# Shaping a minibinder against RimM

We start with a helical minibinder of 70 residues that, as modeled, has no settled way of sitting on its target. That target is the ribosome maturation factor RimM from Hyphomicrobiales. Every structure and binding effect we discuss is a computational estimate, and none has been tested by experiment.

Target sequence: MTTPSILIGRITGAHGIRGAVKLASFAASPADIAKYGPLSASDGRVFEIAHLKPAKDGFIADLESVRDRDAAEALRGVDLYVAREKLPPPAAGEFYLVDLVGKQVKAAGKEIGSVTGIQNFGAGDLLELDNGLLVPVLFVNSTEDQNITVDLPEGYLDTSEAPPRGQNGRP

Starting binder: SNEAFRKFLQLIKIARFLADNGYSRKVYEKYFEMAKNVAARSFESEFDPDERKEVYRDIRRFRKKYLLKQ

The two are predicted to dock like this:
Amino acid sequence: MTTPSILIGRITGAHGIRGAVKLASFAASPADIAKYGPLSASDGRVFEIAHLKPAKDGFIADLESVRDRDAAEALRGVDLYVAREKLPPPAAGEFYLVDLVGKQVKAAGKEIGSVTGIQNFGAGDLLELDNGLLVPVLFVNSTEDQNITVDLPEGYLDTSEAPPRGQNGRP
Amino acid sequence: SNEAFRKFLQLIKIARFLADNGYSRKVYEKYFEMAKNVAARSFESEFDPDERKEVYRDIRRFRKKYLLKQ
Repeated sequence: MTTPSILIGRITGAHGIRGAVKLASFAASPADIAKYGPLSASDGRVFEIAHLKPAKDGFIADLESVRDRDAAEALRGVDLYVAREKLPPPAAGEFYLVDLVGKQVKAAGKEIGSVTGIQNFGAGDLLELDNGLLVPVLFVNSTEDQNITVDLPEGYLDTSEAPPRGQNGRP
Repeated sequence: SNEAFRKFLQLIKIARFLADNGYSRKVYEKYFEMAKNVAARSFESEFDPDERKEVYRDIRRFRKKYLLKQ
């Protein structure tokens, strides 16, 4: 998630015969997904929510330009994104992961790099630093202003045994 | 250099480090799954034969040392 777009929902299936869809919302206040304006799919298609109502397992949404069940069913599994600037400020003490890009990362008071991106390899989020180092988000202790403090276990930054003394440390 | 292969190696190292430093299987296996996901997406398109051999070896060694067994 190194782009300004944020995953905010997912179409989980068709509802009825007129093109409505079942929608899972990942917004902090779930119904606000209807208030952000146009939402984008990863393939560049744009969807606008014309009407949203609560349902037992999320929401039922009427999407502009989706007019029948076949069209709605073809959208099953589509992830929906919103531009970061359309989201409210984060709650006190929280951050959106994409807002961490550009911040300085410190471990035990030492600068270890700046965040250039957020990587997700199918199982969780990592900070990617400007030197290529990946830092699991689970190590993040705090974020303030332009700084991220991480709690790294001893030895984390050492990825290999020290080279023999006669080799000057070069591989 | 091959960015996907470098990410695979780093993820395997993270998983191994966590396993060696007292983190639970639930935690370190997550990073192993990430390494496998990177490998699965890149194996045929971005890895050369030597890199493919190393990917297989690293996955097998991790499973053998940390995951197999009771």

Each round changes the parent sequence, meaning the best design so far, and is judged against it. Substitutions are always in the binder, and the residues they contact belong to RimM.

## The binder's first two helices

We begin with V38I, in helix 2, and predicted affinity is about the same. Isoleucine adds a little bulk to an already branched side chain. Neither version docks reliably, so we have no contacts to compare, and the parent stays.

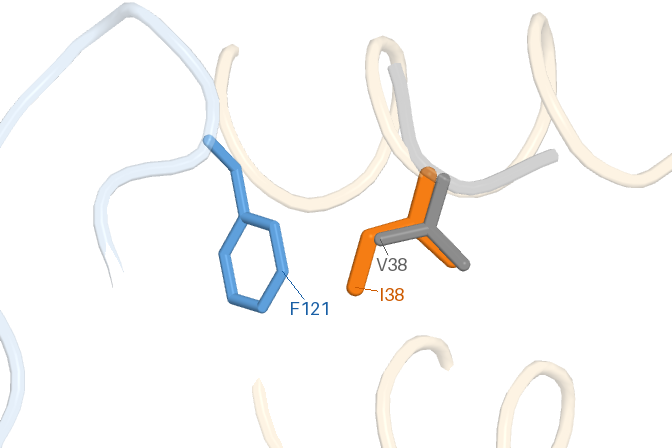
V38I near target F121, with the old side chain in gray, the new one in orange and target residues in blue. Throughout, dashed lines are the polar contacts of just the one model drawn; the text follows the consensus of the predictions, so the two can differ.

Round 2 combines Y23D, in the loop after helix 1, with Y31N and M34L in helix 2, and is computed to be unfavorable. Two aromatic rings give way to small polar groups, which may remove useful packing surface. With placement still uncertain, contacts cannot confirm that, and we drop the set.

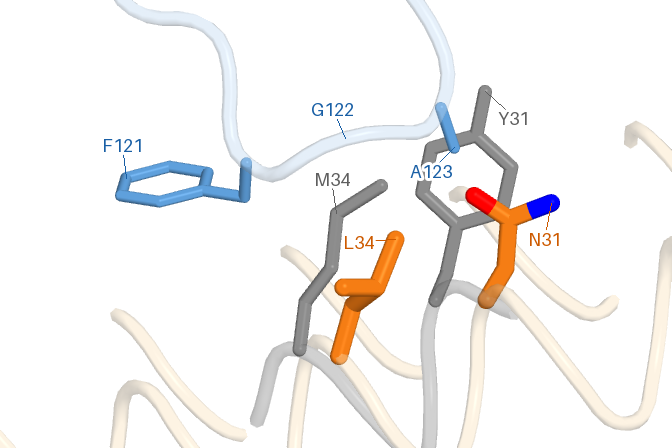
M34L and Y31N near target F121, G122 and A123, with the old binder laid onto the new pose.

Round 3 brings L9A, K13H and L18M to helix 1, and predicted affinity is higher. We now have a pose to read. M18 rests against RimM's F139, H13 grazes P163, and A9 has no lasting contact. Flexible methionine plausibly fits well against an aromatic ring, though the gain belongs to the trio. This becomes the parent sequence.

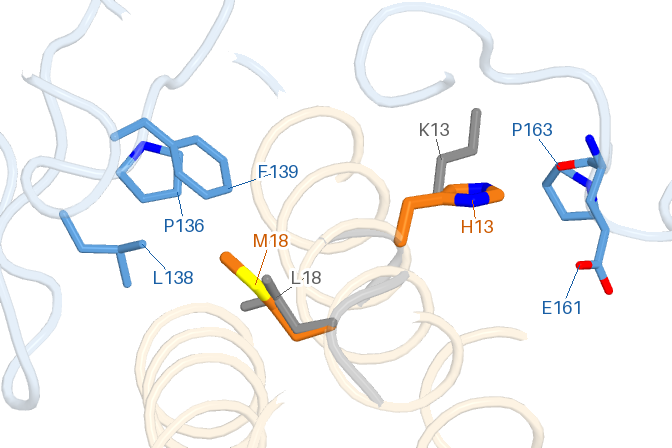
K13H and L18M near target L138, F139 and P163, with the old binder laid onto the new pose.

In round 4, E33D alone, in helix 2, is expected to reduce affinity. E33 only brushes the target's A123, yet with aspartate the pose becomes uncertain again. So light a contact hardly explains the result; aspartate's weaker tendency to form helices might. We keep glutamate.

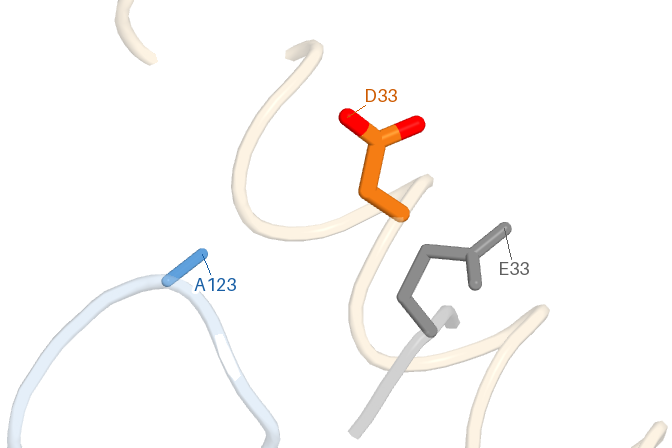
E33D beside target A123.

## Around the target's strands

Round 5 makes one substitution in helix 1, K7Y, and predicted affinity is much higher. Lysine lies against RimM's F121 and forms a salt bridge with E128. Tyrosine still reaches F121, packs against E128 and L134 as well, and hydrogen bonds to E128. The site seems to reward a ring that covers nonpolar surface while offering the acid a polar partner. Y7 goes forward.

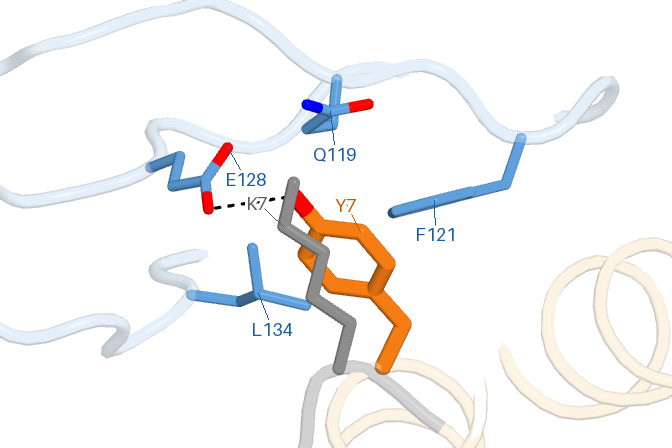
K7Y among target Q119, F121, E128 and L134.

Round 6 joins Q10F in helix 1, Y23R in the loop and E33D in helix 2, and the combination is computed to be strongly unfavorable. No dependable pose remains. In the parent, Q10 hydrogen bonds to the backbone of G132 and L134, which a phenylalanine side chain cannot do, while Y23 skims L138, F139 and P153. Since E33D has already hurt by itself, we cannot blame F10 alone. We discard all three.

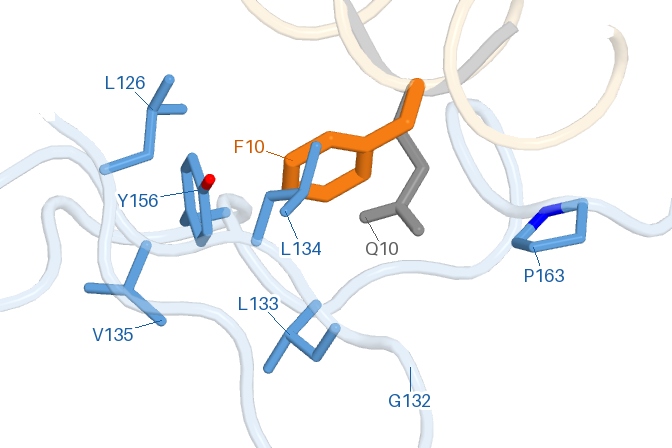
Q10F near target G132, L133 and L134, with the variant laid onto the earlier design's pose.

For round 7 we have F5I and I14L in helix 1, plus E54M in helix 3, and predicted affinity is far lower. Position 14 meets P136 and Y156 with either side chain, and position 5 has no stable partner in either design. M54 loses a faint touch on R165, while H13 gains packing on P163. These small differences do not explain so large a drop. The parent stands.

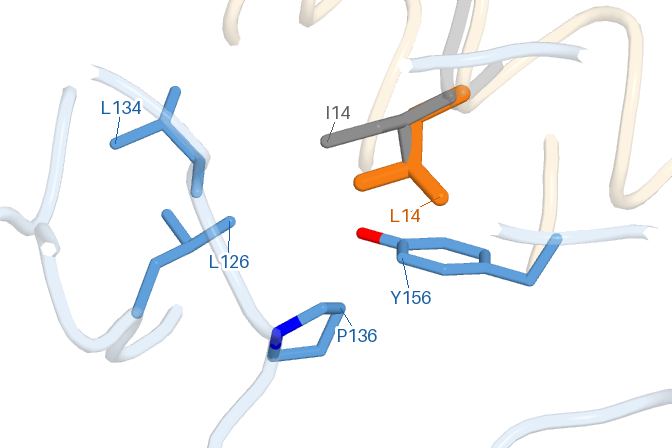
I14L near target P136 and Y156.

## The margins of the interface

Round 8 pairs A9Q in helix 1 with E54A in helix 3, leaving predicted affinity essentially unchanged. Neither residue at position 9 engages RimM steadily, and A54 gives up only the glancing contact with R165. Both positions look tolerant of these changes, and we stay with the parent.

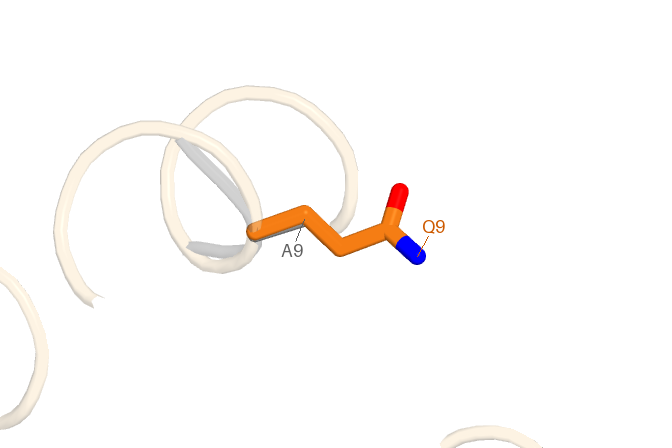
A9Q, with the old binder laid onto the new pose and no target residue close enough to draw.

Round 9 tries S1E at the amino terminus, R6E in helix 1 and M34V in helix 2, which together are expected to reduce affinity. Position 1 stays free, and E6 loses arginine's light touch on G132. M34 spans F121, A123, G124 and L126, whereas the shorter valine meets F121, G122 and A123.

The binder also shifts. L11 leaves L126 and L134, and Y31 trades P136 for A123, while Q10 gains L133 and H13 bonds to the backbone of Y156. Shorter reach at position 34 may contribute, but so may the added negative charge. We set this variant aside.

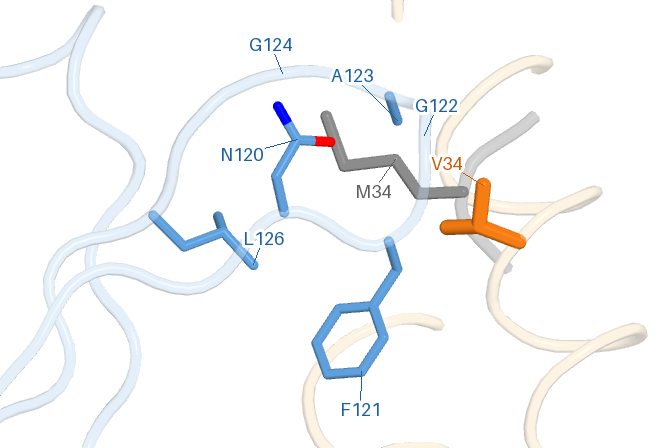
M34V against target F121, G122, A123, G124 and L126.

## Along the target's loops

Round 10 introduces F17V in helix 1, V27L in helix 2 and D48S in a loop, and is computed to be favorable. V17 keeps phenylalanine's contacts with P153, G155 and Y156 but releases E154. L27 packs against L138, which valine scarcely reached, and position 48 remains off the interface.

Nearby, N21 gains P153, Q10 gains L133 and H13 hydrogen bonds to the backbone of Y156, although L11 loses L126 and L134, and M34 loses L126. A smaller residue at 17 may let helix 1 settle differently, but several of these shifts also accompanied round 9's poorer outcome. All three substitutions enter the parent sequence.

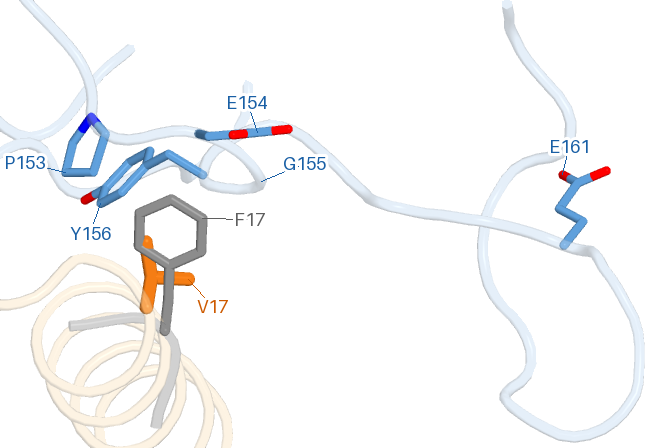
F17V beside target P153, E154, G155 and Y156.

With Y7R, I14W and N21A, all in helix 1, round 11 is expected to reduce affinity sharply. The model can no longer place the binder with confidence. Arginine removes a ring whose hydroxyl now bonds to both Q119 and E128. Tryptophan may be too large for the space against P136 and Y156, and alanine cannot supply N21's side-chain hydrogen bonding toward the E154 backbone. Any of these could matter, and none is kept.

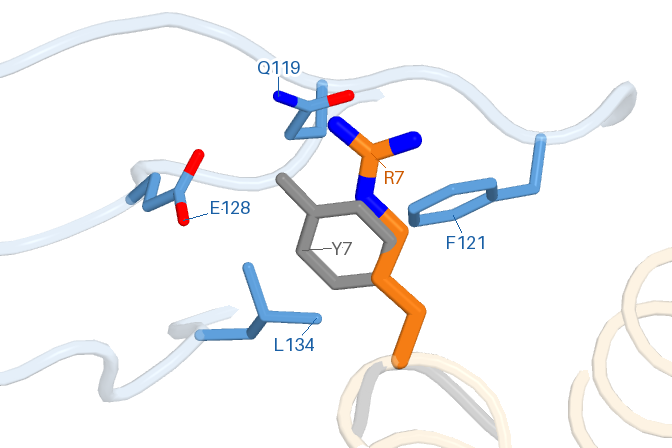
Y7R near target Q119, F121, E128 and L134, with the variant laid onto the earlier design's pose.

Round 12 tests Y7K, M18L and N21K in the same helix, and predicted affinity falls a long way. Again the pose is unresolved. The first substitution undoes round 5's large gain, making it a likely contributor. But the others also disturb working contacts: M18 against L138 and F139, and N21 against P153 and E154. The parent is unchanged.

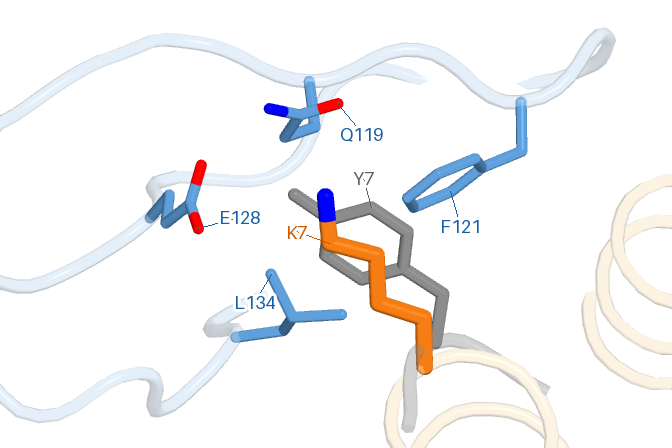
Y7K near target Q119, F121, E128 and L134.

Round 13 places Y31W and M34W in helix 2, and the pair is expected to enhance affinity. Y31 contacts P136 and L138; W31 keeps P136, leaves L138 and extends over A123, G124 and L126. W34 retains methionine's contacts with F121 and A123, exchanges G124 for G122, and hydrogen bonds to the G122 backbone.

A loop of glycine and alanine leaves its backbone accessible, which probably suits broad indole rings with a hydrogen-bond donor. We carry both tryptophans forward.

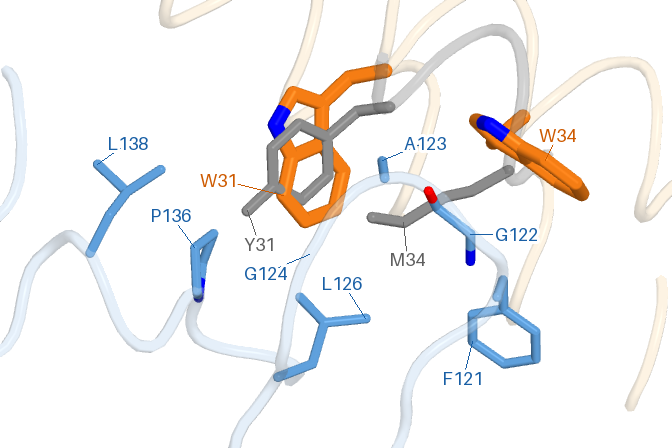
Y31W and M34W along target F121 through G124, L126 and P136.

## The outer contacts and the helix 2 face

Round 14 spreads F5H, R41E and D58Y across helices 1, 2 and 3, respectively, and is computed to be highly unfavorable. In this parent, F5 lies against R165 and G166, and histidine loses both. E41 gives up arginine's slight contact with F121, while Y58 reaches E161, where aspartate had no partner. That new contact evidently cannot offset the costs, which may include the lost phenyl packing and the charge reversal. We keep the parent.

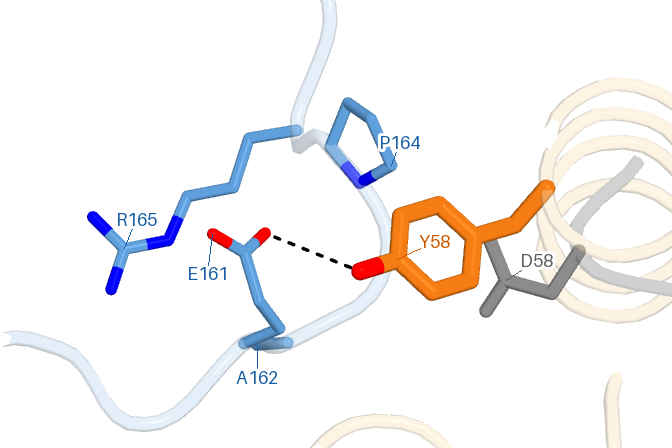
D58Y near target E161, P164 and R165.

In round 15, K30A and W31Y, both in helix 2, give lower predicted affinity. Alanine only grazes A123, where lysine's long chain packs. Tyrosine holds A123, L126 and P136 but misses G124. Elsewhere, L27 regains packing on L138 and E54 loses R165. Thinner coverage of the target loop is a reasonable explanation, and neither substitution is adopted.

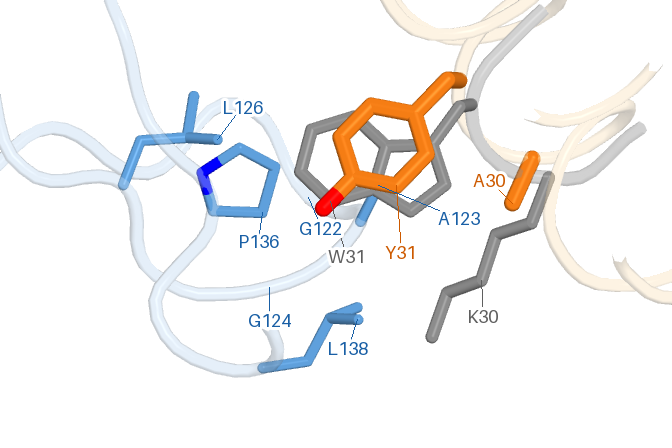
W31Y and K30A near target A123, G124, L126 and P136.

Round 16 changes helix 1 with R6M and Q10E, and is expected to reduce affinity greatly. M6 swaps light contacts with G132 and G166 for packing on P163. E10 still touches L134 but loses L133 and the backbone hydrogen bonds to G132 and L134. Glutamate has nearly glutamine's shape, but its charged side chain cannot donate to a backbone carbonyl. That is a likely cause, though it is not isolated here. The parent remains.

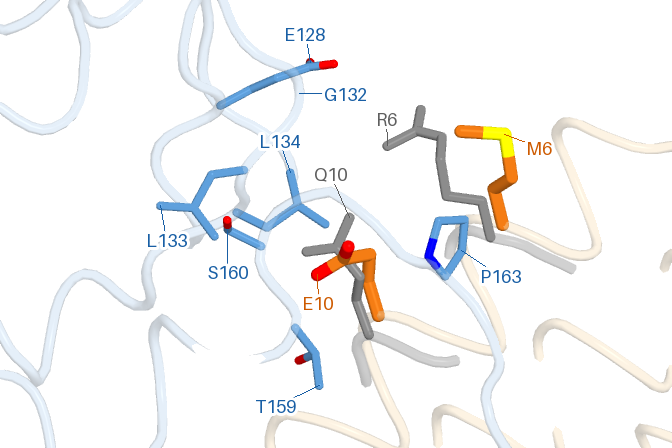
Q10E and R6M near target G132, L133, L134 and P163.

Round 17 combines W31Y in helix 2 with E51D and K64E in helix 3, and predicted affinity is lower. Of tryptophan's partners, tyrosine keeps only P136. Once more L27 picks up L138 and E54 lets go of R165. Positions 51 and 64 have no steady target contact before or after, which points toward position 31, although changes in charge or helix stability could also count. We pass over this set.

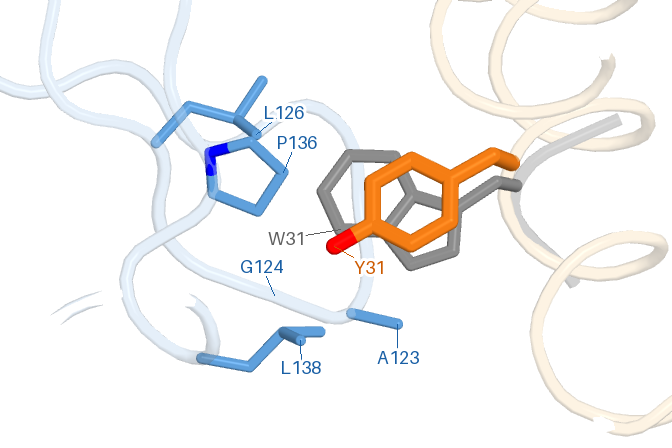
W31Y near target A123, G124, L126 and P136.

Round 18 groups W31Y, V38I and E44D, all in helix 2, and is computed to be unfavorable. Y31 contacts A123 and P136 but loses G124 and L126, while L27 again gains L138. Position 38 meets F121 either way, and position 44 stays clear of RimM. W31Y never appears alone, but its losses with different companions suggest that the larger ring matters. We retain the parent.

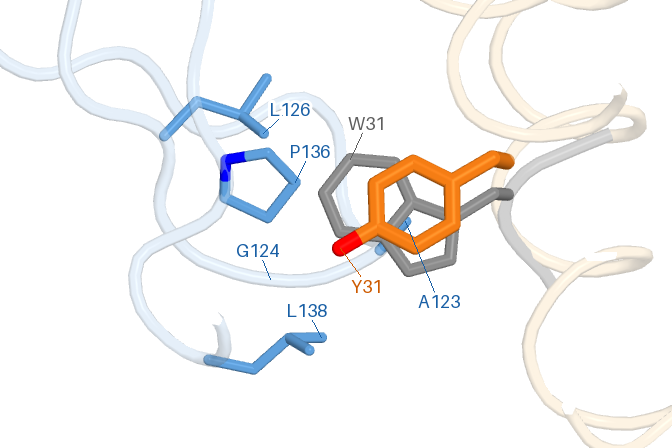
W31Y beside target A123, L126, P136 and L138.

## What RimM asks of a binder

The best design is the one from round 13, carrying K7Y, L9A, K13H, F17V, L18M, V27L, Y31W, M34W and D48S. Its interface is modeled with confidence, and its predicted affinity is far higher than the starting design's.

Final binder: SNEAFRYFAQLIHIARVMADNGYSRKLYEKWFEWAKNVAARSFESEFSPDERKEVYRDIRRFRKKYLLKQ

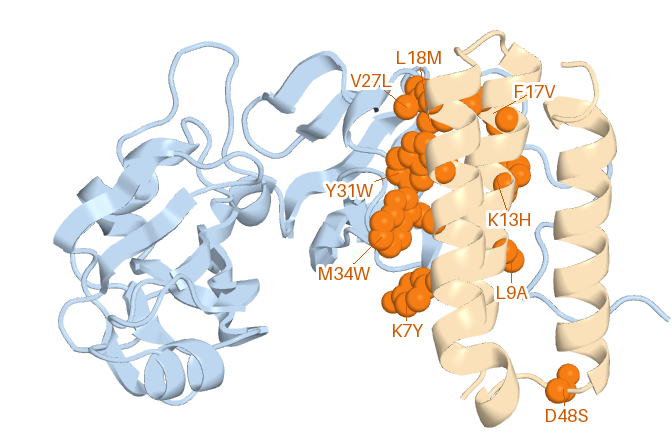
The final complex, with the target in pale blue, the binder in pale orange and side chains that differ from the start as orange spheres.

On helix 1, the predictions favor polar groups placed precisely among nonpolar contacts. The clearest case is tyrosine at position 7, packing on RimM's F121 and L134 and bonding to Q119 and E128. The binder's Q10, H13 and N21 hydrogen bond to target backbone at G132 and L134, Y156, and E154, respectively. Around them, binder residues I14, V17, M18 and Y23 cover the hydrophobic surface of P136, L138, F139, P153 and Y156, while F5 rests on R165 and G166.

On helix 2, the predictions favor large aromatics at positions 31 and 34, spread over the target loop from F121 to G124 and on to L126 and P136, with the binder's K30 and V38 packing alongside.

They argue against aspartate at 33 and, with less certainty because those substitutions come in groups, against a positive charge at 7, a side chain at 10 that cannot donate hydrogen bonds, and a smaller ring at 31.